Side-chain replacements in a nanobody against a blue copper domain protein

The target was a blue (type 1) copper domain-containing protein from Bdellovibrionales.

Target sequence: MKYAILVCLMFSAHVQAGEHTVTQKDKKFSQTEIKIKVGDSISFKNDEKDVTHNVYSLGPTNEFELKSQAPGEVSKVEFKKPGTTDVECAIHTGMKLKVTVEK

Starting nanobody, numbered sequentially along the chain: QVQLQESGGGLVQAGGSLRLSCAASGSISSVLRMGWYRQAPGKEREFVAGIRSTGSTQYADSVKGRFTISRDNDTVYLQMNSLKPEDTAVYYCAATEFDESKPGPLRYYWGQGTQVTVSS

Folding the sequences together gives this model.
Amino acid sequence: MKYAILVCLMFSAHVQAGEHTVTQKDKKFSQTEIKIKVGDSISFKNDEKDVTHNVYSLGPTNEFELKSQAPGEVSKVEFKKPGTTDVECAIHTGMKLKVTVEK
Amino acid sequence: QVQLQESGGGLVQAGGSLRLSCAASGSISSVLRMGWYRQAPGKEREFVAGIRSTGSTQYADSVKGRFTISRDNDTVYLQMNSLKPEDTAVYYCAATEFDESKPGPLRYYWGQGTQVTVSS
């Protein structure tokens, strides 16, 4: 009660965007799906010894392409729109991560 | 080296249906997705529907449940049902390619576009 006035002046919650990591190893993503919120980022880490990836999304929302991603590279992508997209590798057609972006 | 030819656009009453076709020619073995985008006057081009080389389909939320994309060999179809005036746009067939023999970024190919007009 001593600081009730100070607490009642402002309840401002500044939610920072979440940062997530997904790795690629043995021509697989570290998980088959991930749920994130609008404004969150995913860092895609190529954890292969000697394999190059090209991680991309063709939508329907959050389209992007990492292009050539060499072993050890980390590439961060911000997801700005709600919706679901499949993230894949252009080089390895079996790799798939379902990203669901919630409001 | 992919060439795309659209057909099937036209004028239709609200609630009606149209079927768009896109015939692809050239080498399509490296195509990751074929699909449709649309652009209404004064608006940005937007994704509508796509079909992946794996057979999986993708839809914009605005058309989900009303539009159906399908593929038969080198031809991709967009069945558009329950059309609304808001669907009025030029519809573009698109193909996204990745050529393993010449590694580089994805390549995009576009058709000339076909007008769809939905009257109220």

All structures, and all verdicts on whether binding grew, weakened or held, were computed rather than measured.

1. The first candidate changed the binder's Arg33 to Asn and Tyr108 to Leu, and it ranked far worse than the starting design, which remained the reference. In CDR1, Arg33 had formed a salt bridge with target Glu63, lain against target Leu58 and hydrogen-bonded to that leucine's backbone. Tyr108, in CDR3, had only grazed the same leucine. The candidate could not be placed reliably on the target. Asparagine lacks arginine's reach and charge, a plausible cause, although the two replacements were not separated.

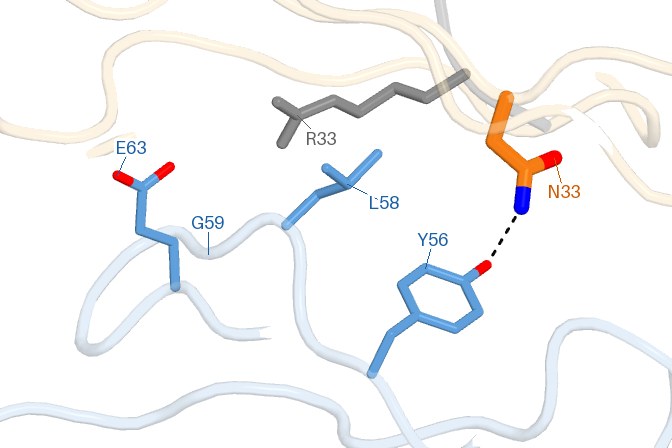
Arg33 to Asn near target Tyr56, Leu58, Gly59 and Glu63, with the old side chain gray, the new one orange and target residues blue. Each close-up shows one of several predicted models, with close polar atoms joined by dashes; the text goes by what most predictions agree on, which may be fewer bonds.

2. Pro105 to Ser, in CDR3, gave a better predicted binder and became the reference. Proline had rested against target Lys67, whereas serine only brushed target Asn54 and Glu65. Elsewhere, binder Leu32 gained contact with target Leu58, binder Gln58 met target Pro60, and binder Phe98 exchanged target Ile91 for Thr93. Removing proline's backbone restraint may have let the interface settle differently.

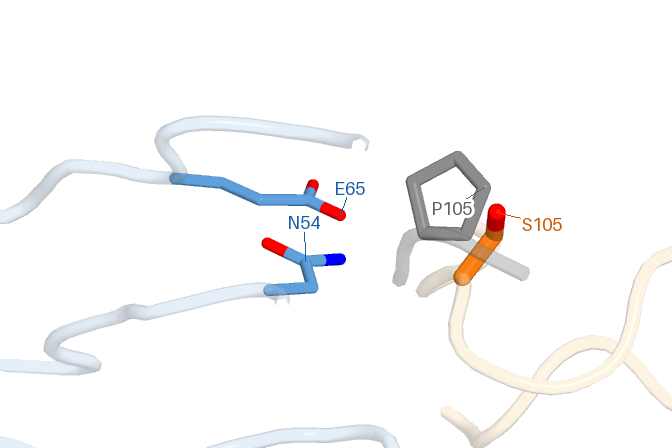
Pro105 to Ser, with the two binders superimposed, near target Asn54 and Glu65.

3. With Leu32 to Pro and Tyr108 to Trp, predicted affinity fell steeply. In the reference, Leu32 of CDR1 touched target Leu58, and Tyr108 hydrogen-bonded to target Glu65. No trustworthy complex emerged for the candidate. Proline may have distorted CDR1, or the larger tryptophan, which has no hydroxyl, may have failed to reproduce the hydrogen bond.

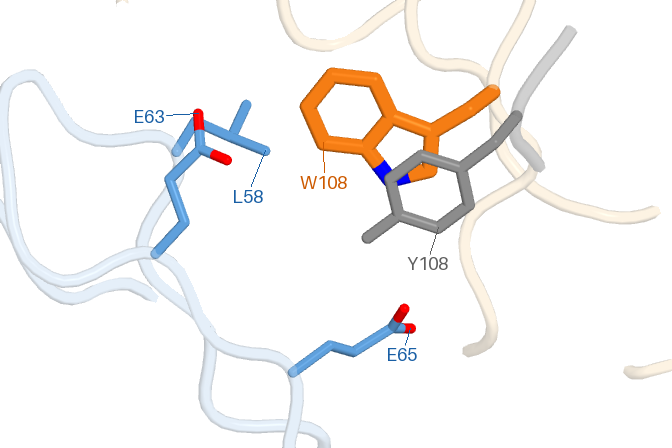
Tyr108 to Trp near target Leu58, Glu63 and Glu65.

4. Ser56 to Arg in CDR2, together with Phe98 to Pro in CDR3, came out far behind in the prediction. Ser56 had made no lasting contact, while the Phe98 ring had lain against target Ala90 and Thr93. The new binding arrangement was uncertain. Loss of the ring was the more obvious suspect, but harm from the arginine could not be excluded.

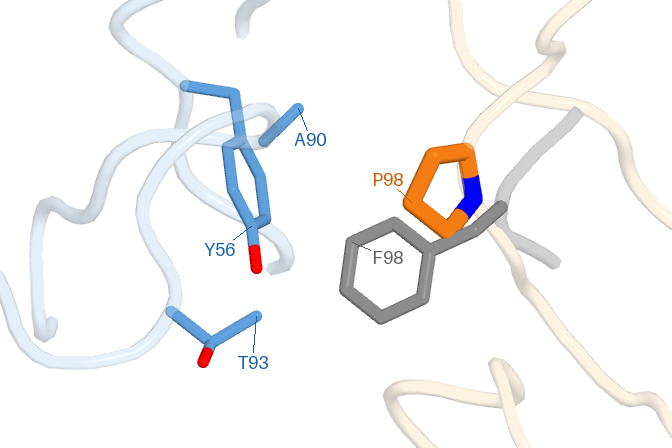
Phe98 to Pro near target Tyr56, Ala90 and Thr93.

5. Combining Arg33 to Asn with Phe98 to Leu produced a much poorer predicted binder. The candidate had no dependable placement on the target. It lacked both the charge that had paired with target Glu63 and the ring that had covered target Ala90 and Thr93. Leucine is hydrophobic too, but with Asn33 alongside it, its ability to stand in for phenylalanine remained unknown.

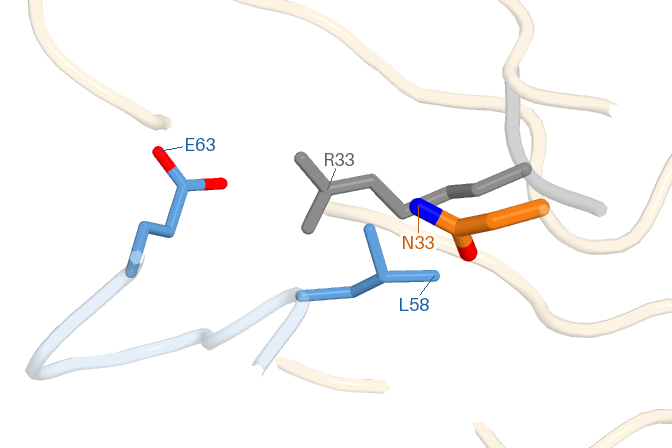
Arg33 to Asn beside target Leu58 and Glu63.

6. On its own, binder Gln58 to Leu in CDR2 ranked far worse. The glutamine had hydrogen-bonded to the backbone of target Gly59 and leaned on target Pro60, and without it the complex was not modelled with confidence. Leucine is similar in size but its side chain cannot form hydrogen bonds, which suggested that the polar amide mattered here.

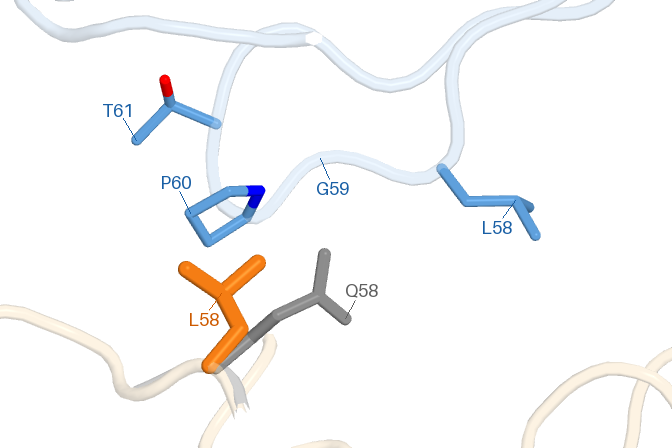
Binder Gln58 to Leu, with the two binders superimposed, near target Leu58, Gly59, Pro60 and Thr61.

7. Arg52 to Thr, also in CDR2, made predicted affinity fall. Arginine had formed a salt bridge with target Glu88, whereas the short, neutral threonine made no consistent contact. The lost charge pair probably explained the decline.

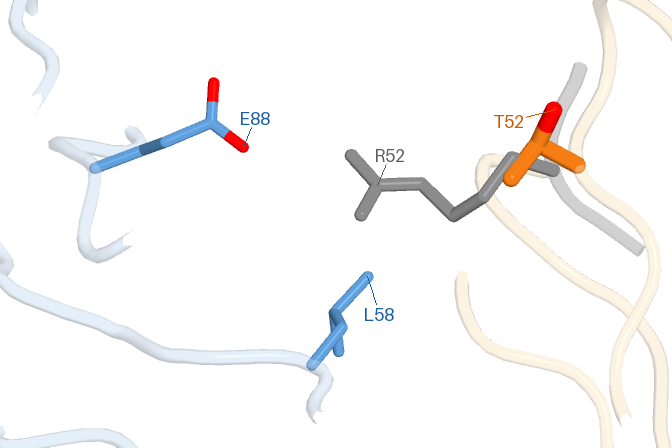
Arg52 to Thr near target Leu58 and Glu88.

8. The candidate carrying Thr96 to Tyr in CDR3 was a far poorer predicted binder. Threonine had sat against target Leu58, and the tyrosine version found no reliable position on the target. Binder Leu32 and Arg33 also gathered around that leucine, so there may have been too little room for an aromatic ring.

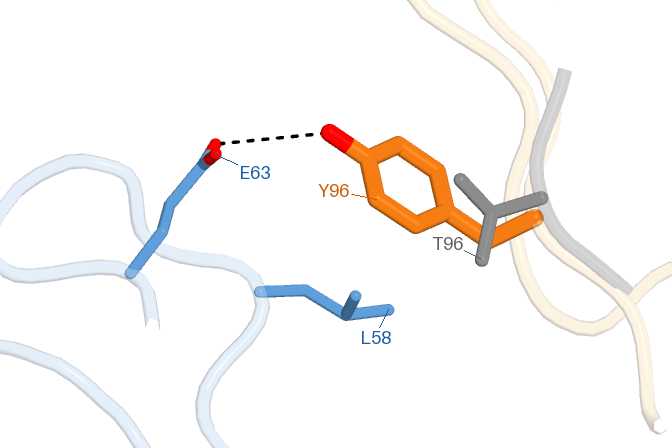
Thr96 to Tyr near target Leu58 and Glu63.

9. Changing Leu106 to Thr in CDR3 put the candidate far behind in the prediction. Leu106 had nestled among target Tyr56, Glu65 and Ala90, with its backbone hydrogen-bonded to that glutamate. The new complex was too uncertain to interpret. Threonine is shorter, more polar and branched closer to the backbone, so it probably filled this site poorly.

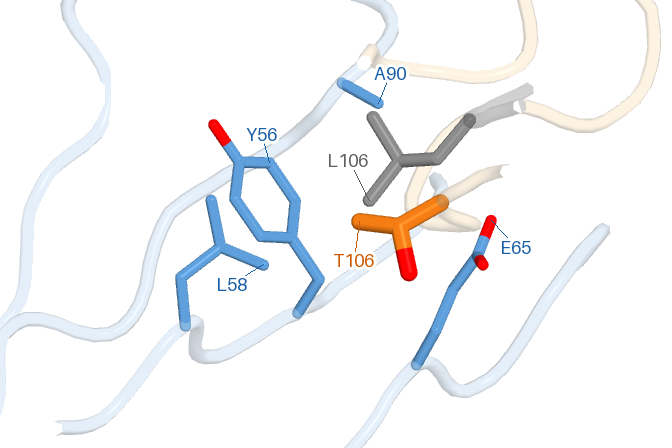
Leu106 to Thr, with the two binders superimposed, near target Tyr56, Leu58, Glu65 and Ala90.

10. With Pro103 to Ile and Tyr108 to Arg, both in CDR3, predicted affinity rose, and the pair joined Ser105 in the reference. Position 108 traded a hydrogen bond to target Glu65 for a salt bridge with target Glu63, already the partner of binder Arg33. Neither residue at 103 made steady contact, and binder Gln58 lost its packing against target Pro60. A positive charge plausibly suited this acidic patch, but the candidate did not show which replacement brought the gain.

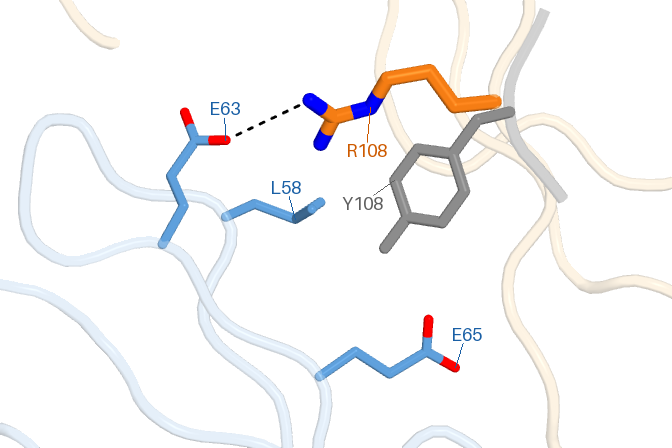
Tyr108 to Arg near target Leu58, Glu63 and Glu65.

11. Leu32 to Ile with Arg52 to Trp ranked worse. Leu32 had packed against target Tyr56 and Leu58, which isoleucine only skimmed. Tryptophan reached target Leu58 but gave up the salt bridge with target Glu88. The new hydrophobic contact apparently did not make up for these losses.

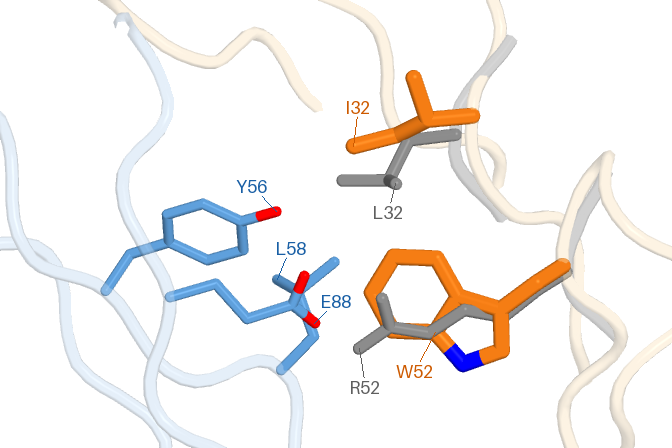
Arg52 to Trp and Leu32 to Ile near target Tyr56, Leu58 and Glu88.

12. Binder Gln58 to Pro, paired with Gly104 to Tyr in CDR3, yielded a much poorer predicted binder. Proline lost the hydrogen bond to target Gly59. Tyrosine kept glycine's backbone hydrogen bond to target Asn54 and added contact with target Ile91. Binder Arg52 gained packing against target Glu88, while binder Leu32 parted from target Tyr56 and Leu58. The result fitted a need for the glutamine, as in candidate 6, though replacing a flexible glycine may also have strained CDR3.

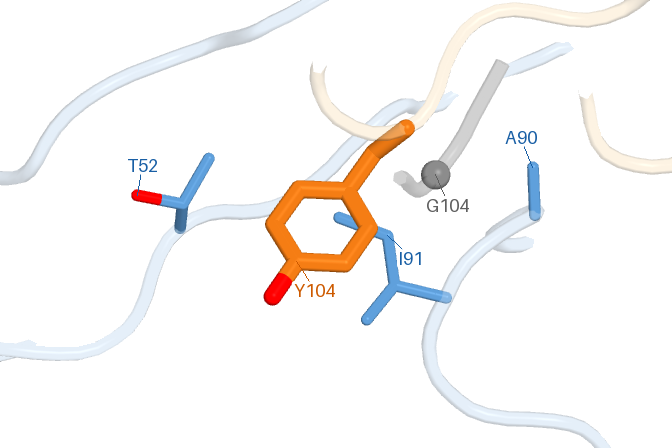
Gly104 to Tyr near target Thr52, Ala90 and Ile91.

13. Leu32 to Ile alone left predicted affinity about the same, and the reference was unchanged. Isoleucine kept the contact with target Leu58 but not that with Tyr56, so the latter seemed dispensable at this position. This pointed to Arg52 to Trp as the likelier source of the decline in candidate 11.

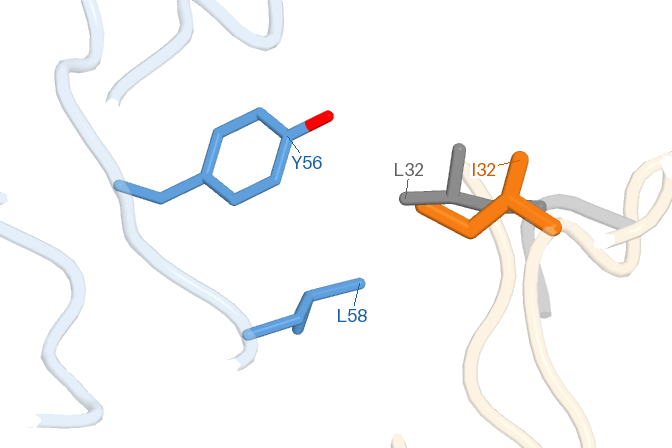
Leu32 to Ile near target Tyr56 and Leu58.

14. Phe98 to Pro with Glu100 to Arg, both in CDR3, came out far behind in the prediction. Where phenylalanine had covered target Ala90 and Thr93, proline hardly reached the alanine. Position 100 made no stable contact with either charge. As in candidate 4, the missing ring was a likely cause, but it was again not tested alone.

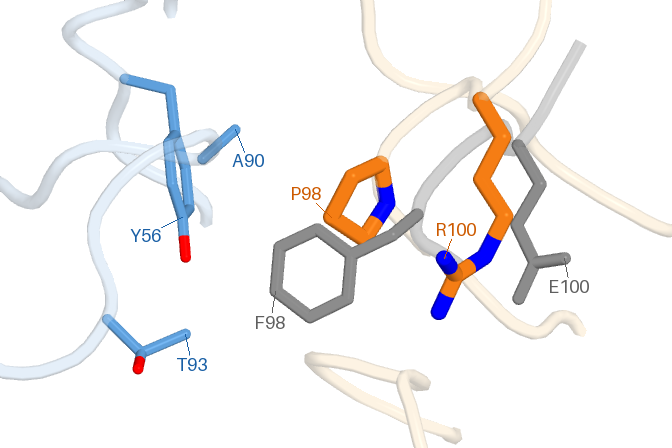
Phe98 to Pro and Glu100 to Arg, with target Tyr56, Ala90 and Thr93.

15. When Phe98 to Pro was combined with Ser105 to Tyr, the candidate ranked worse. Pro98 had no persistent hold on the target, and binder Leu32 lost its contacts with target Tyr56 and Leu58. Tyr105 lay against target Lys67 and Ser68, more contact than serine had made. That may explain why the decline was milder than in the other candidates carrying Pro98.

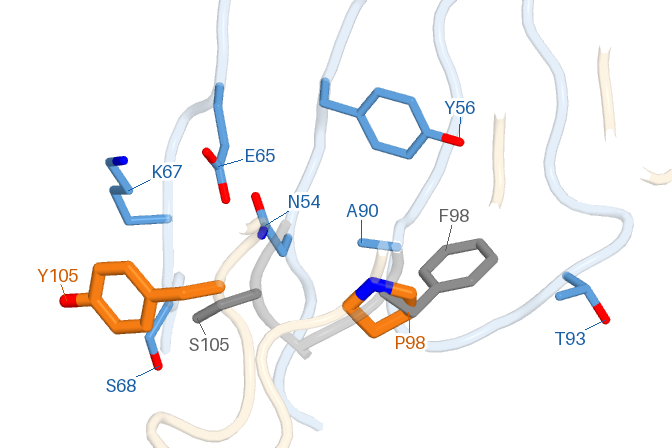
Ser105 to Tyr and Phe98 to Pro, with target Asn54, Tyr56, Glu65, Lys67, Ser68, Ala90 and Thr93.

16. Leu32 to Ile, together with Thr57 to Leu in CDR2, came out ahead in the prediction, and both entered the reference. Ile32 again kept only the contact with target Leu58. Position 57 made no steady contact before or after, but its neighbor, binder Gln58, gained a hydrogen bond to the backbone of target Leu58. Since Ile32 alone had been neutral, the gain probably depended on Leu57, which perhaps adjusted how CDR2 presented the glutamine.

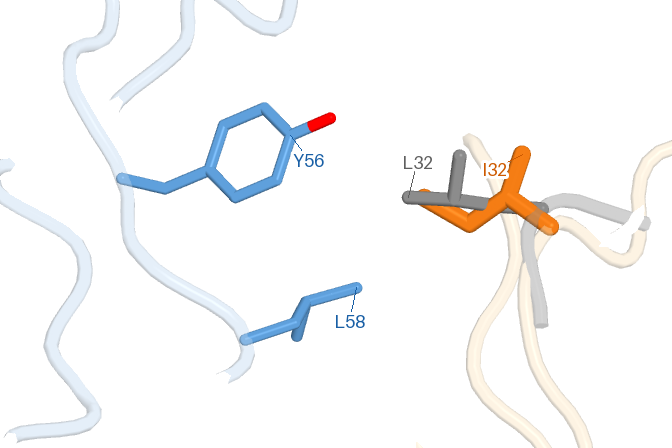
Leu32 to Ile beside target Tyr56 and Leu58.

17. Met34 to Ile in CDR1 ranked about level with the reference and was not carried forward. Neither side chain engaged the target consistently, and exchanging one hydrophobic residue for another appeared to be tolerated here.

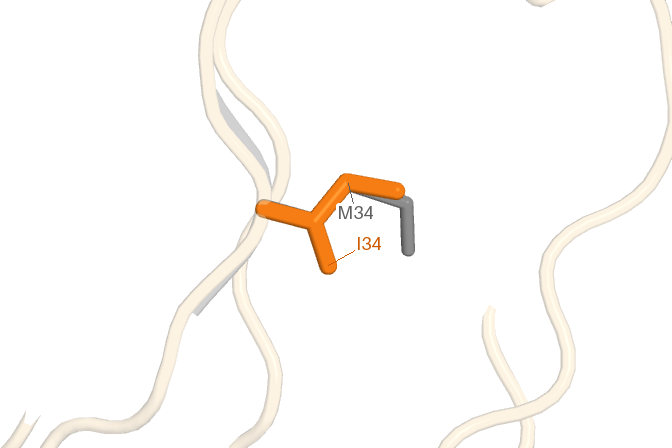
Met34 to Ile, with no target residue close enough to be drawn.

18. Changing Ile103 to Pro restored the starting residue, and predicted affinity fell sharply. Neither residue held a contact with the target, although binder Gln58 lost its hydrogen bond to target Leu58. Direct contacts at 103 therefore did not explain the result. Proline may have restricted the shape of CDR3, and its removal may have contributed to the gain in candidate 10.

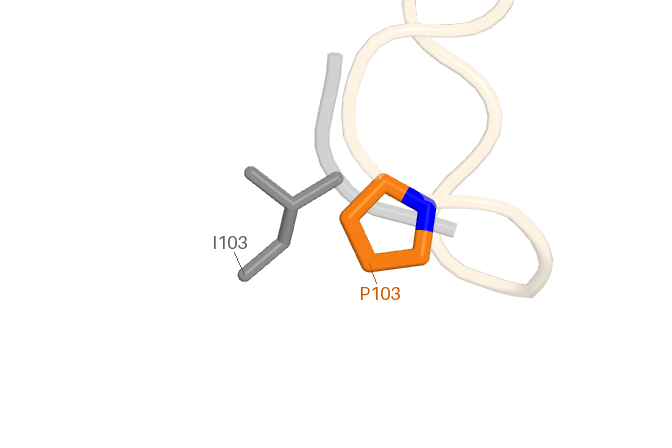
Ile103 to Pro, with no target residue near enough to be shown.

19. Arg33 to Tyr with Leu106 to Ser made a far poorer predicted binder. No convincing bound arrangement was found. Tyrosine could not supply arginine's salt bridge with target Glu63, and serine offered little to replace leucine's packing among target Tyr56, Glu65 and Ala90. Either loss might have been enough.

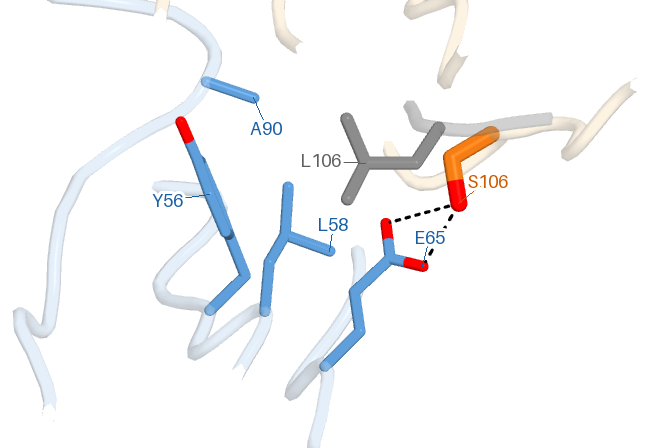
Leu106 to Ser near target Tyr56, Leu58, Glu65 and Ala90.

The best design overall was candidate 16, which carried Leu32 to Ile, Thr57 to Leu, Pro103 to Ile, Pro105 to Ser and Tyr108 to Arg. It ranked far better than the starting nanobody, and its interface was predicted with moderate confidence.

Final sequence: QVQLQESGGGLVQAGGSLRLSCAASGSISSVIRMGWYRQAPGKEREFVAGIRSTGSLQYADSVKGRFTISRDNDTVYLQMNSLKPEDTAVYYCAATEFDESKIGSLRRYWGQGTQVTVSS

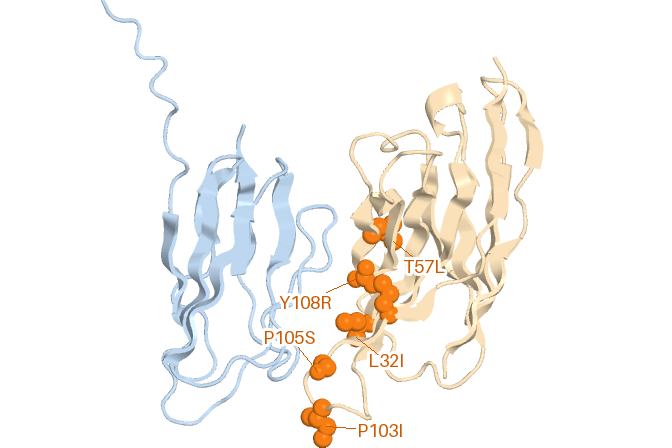
The whole final complex, with the target pale blue, the binder pale orange and the side chains that differ from the start as orange spheres.

The predictions favored a binder that met the acidic residues of the target's loops with long, positive side chains: Arg33 and Arg108 at target Glu63, and Arg52 at target Glu88. They also favored hydrophobic packing, with binder Leu106 among target Tyr56, Glu65 and Ala90, and the ring of binder Phe98 over target Ala90 and Thr93. Of these positions, only 52 and 106 were tested singly. Beside target Leu58, leucine or isoleucine served at binder position 32, and compact threonine at 96. Binder Gln58 supplied an amide for the target's backbone. Framework residues Tyr37 and Phe47 touched target Glu63 and Pro60, respectively, but were never varied.

Residues with little or no direct contact also counted: the predictions preferred Ile103 and Ser105 to proline, and favored Leu57 in the company of Ile32. They weighed against removing the arginines at 33 and 52, losing the amide at 58, placing a bulky ring at 96, or putting a small polar residue at 106. Every candidate that introduced a proline into a binding loop, alone or with another replacement, was a poorer predicted binder.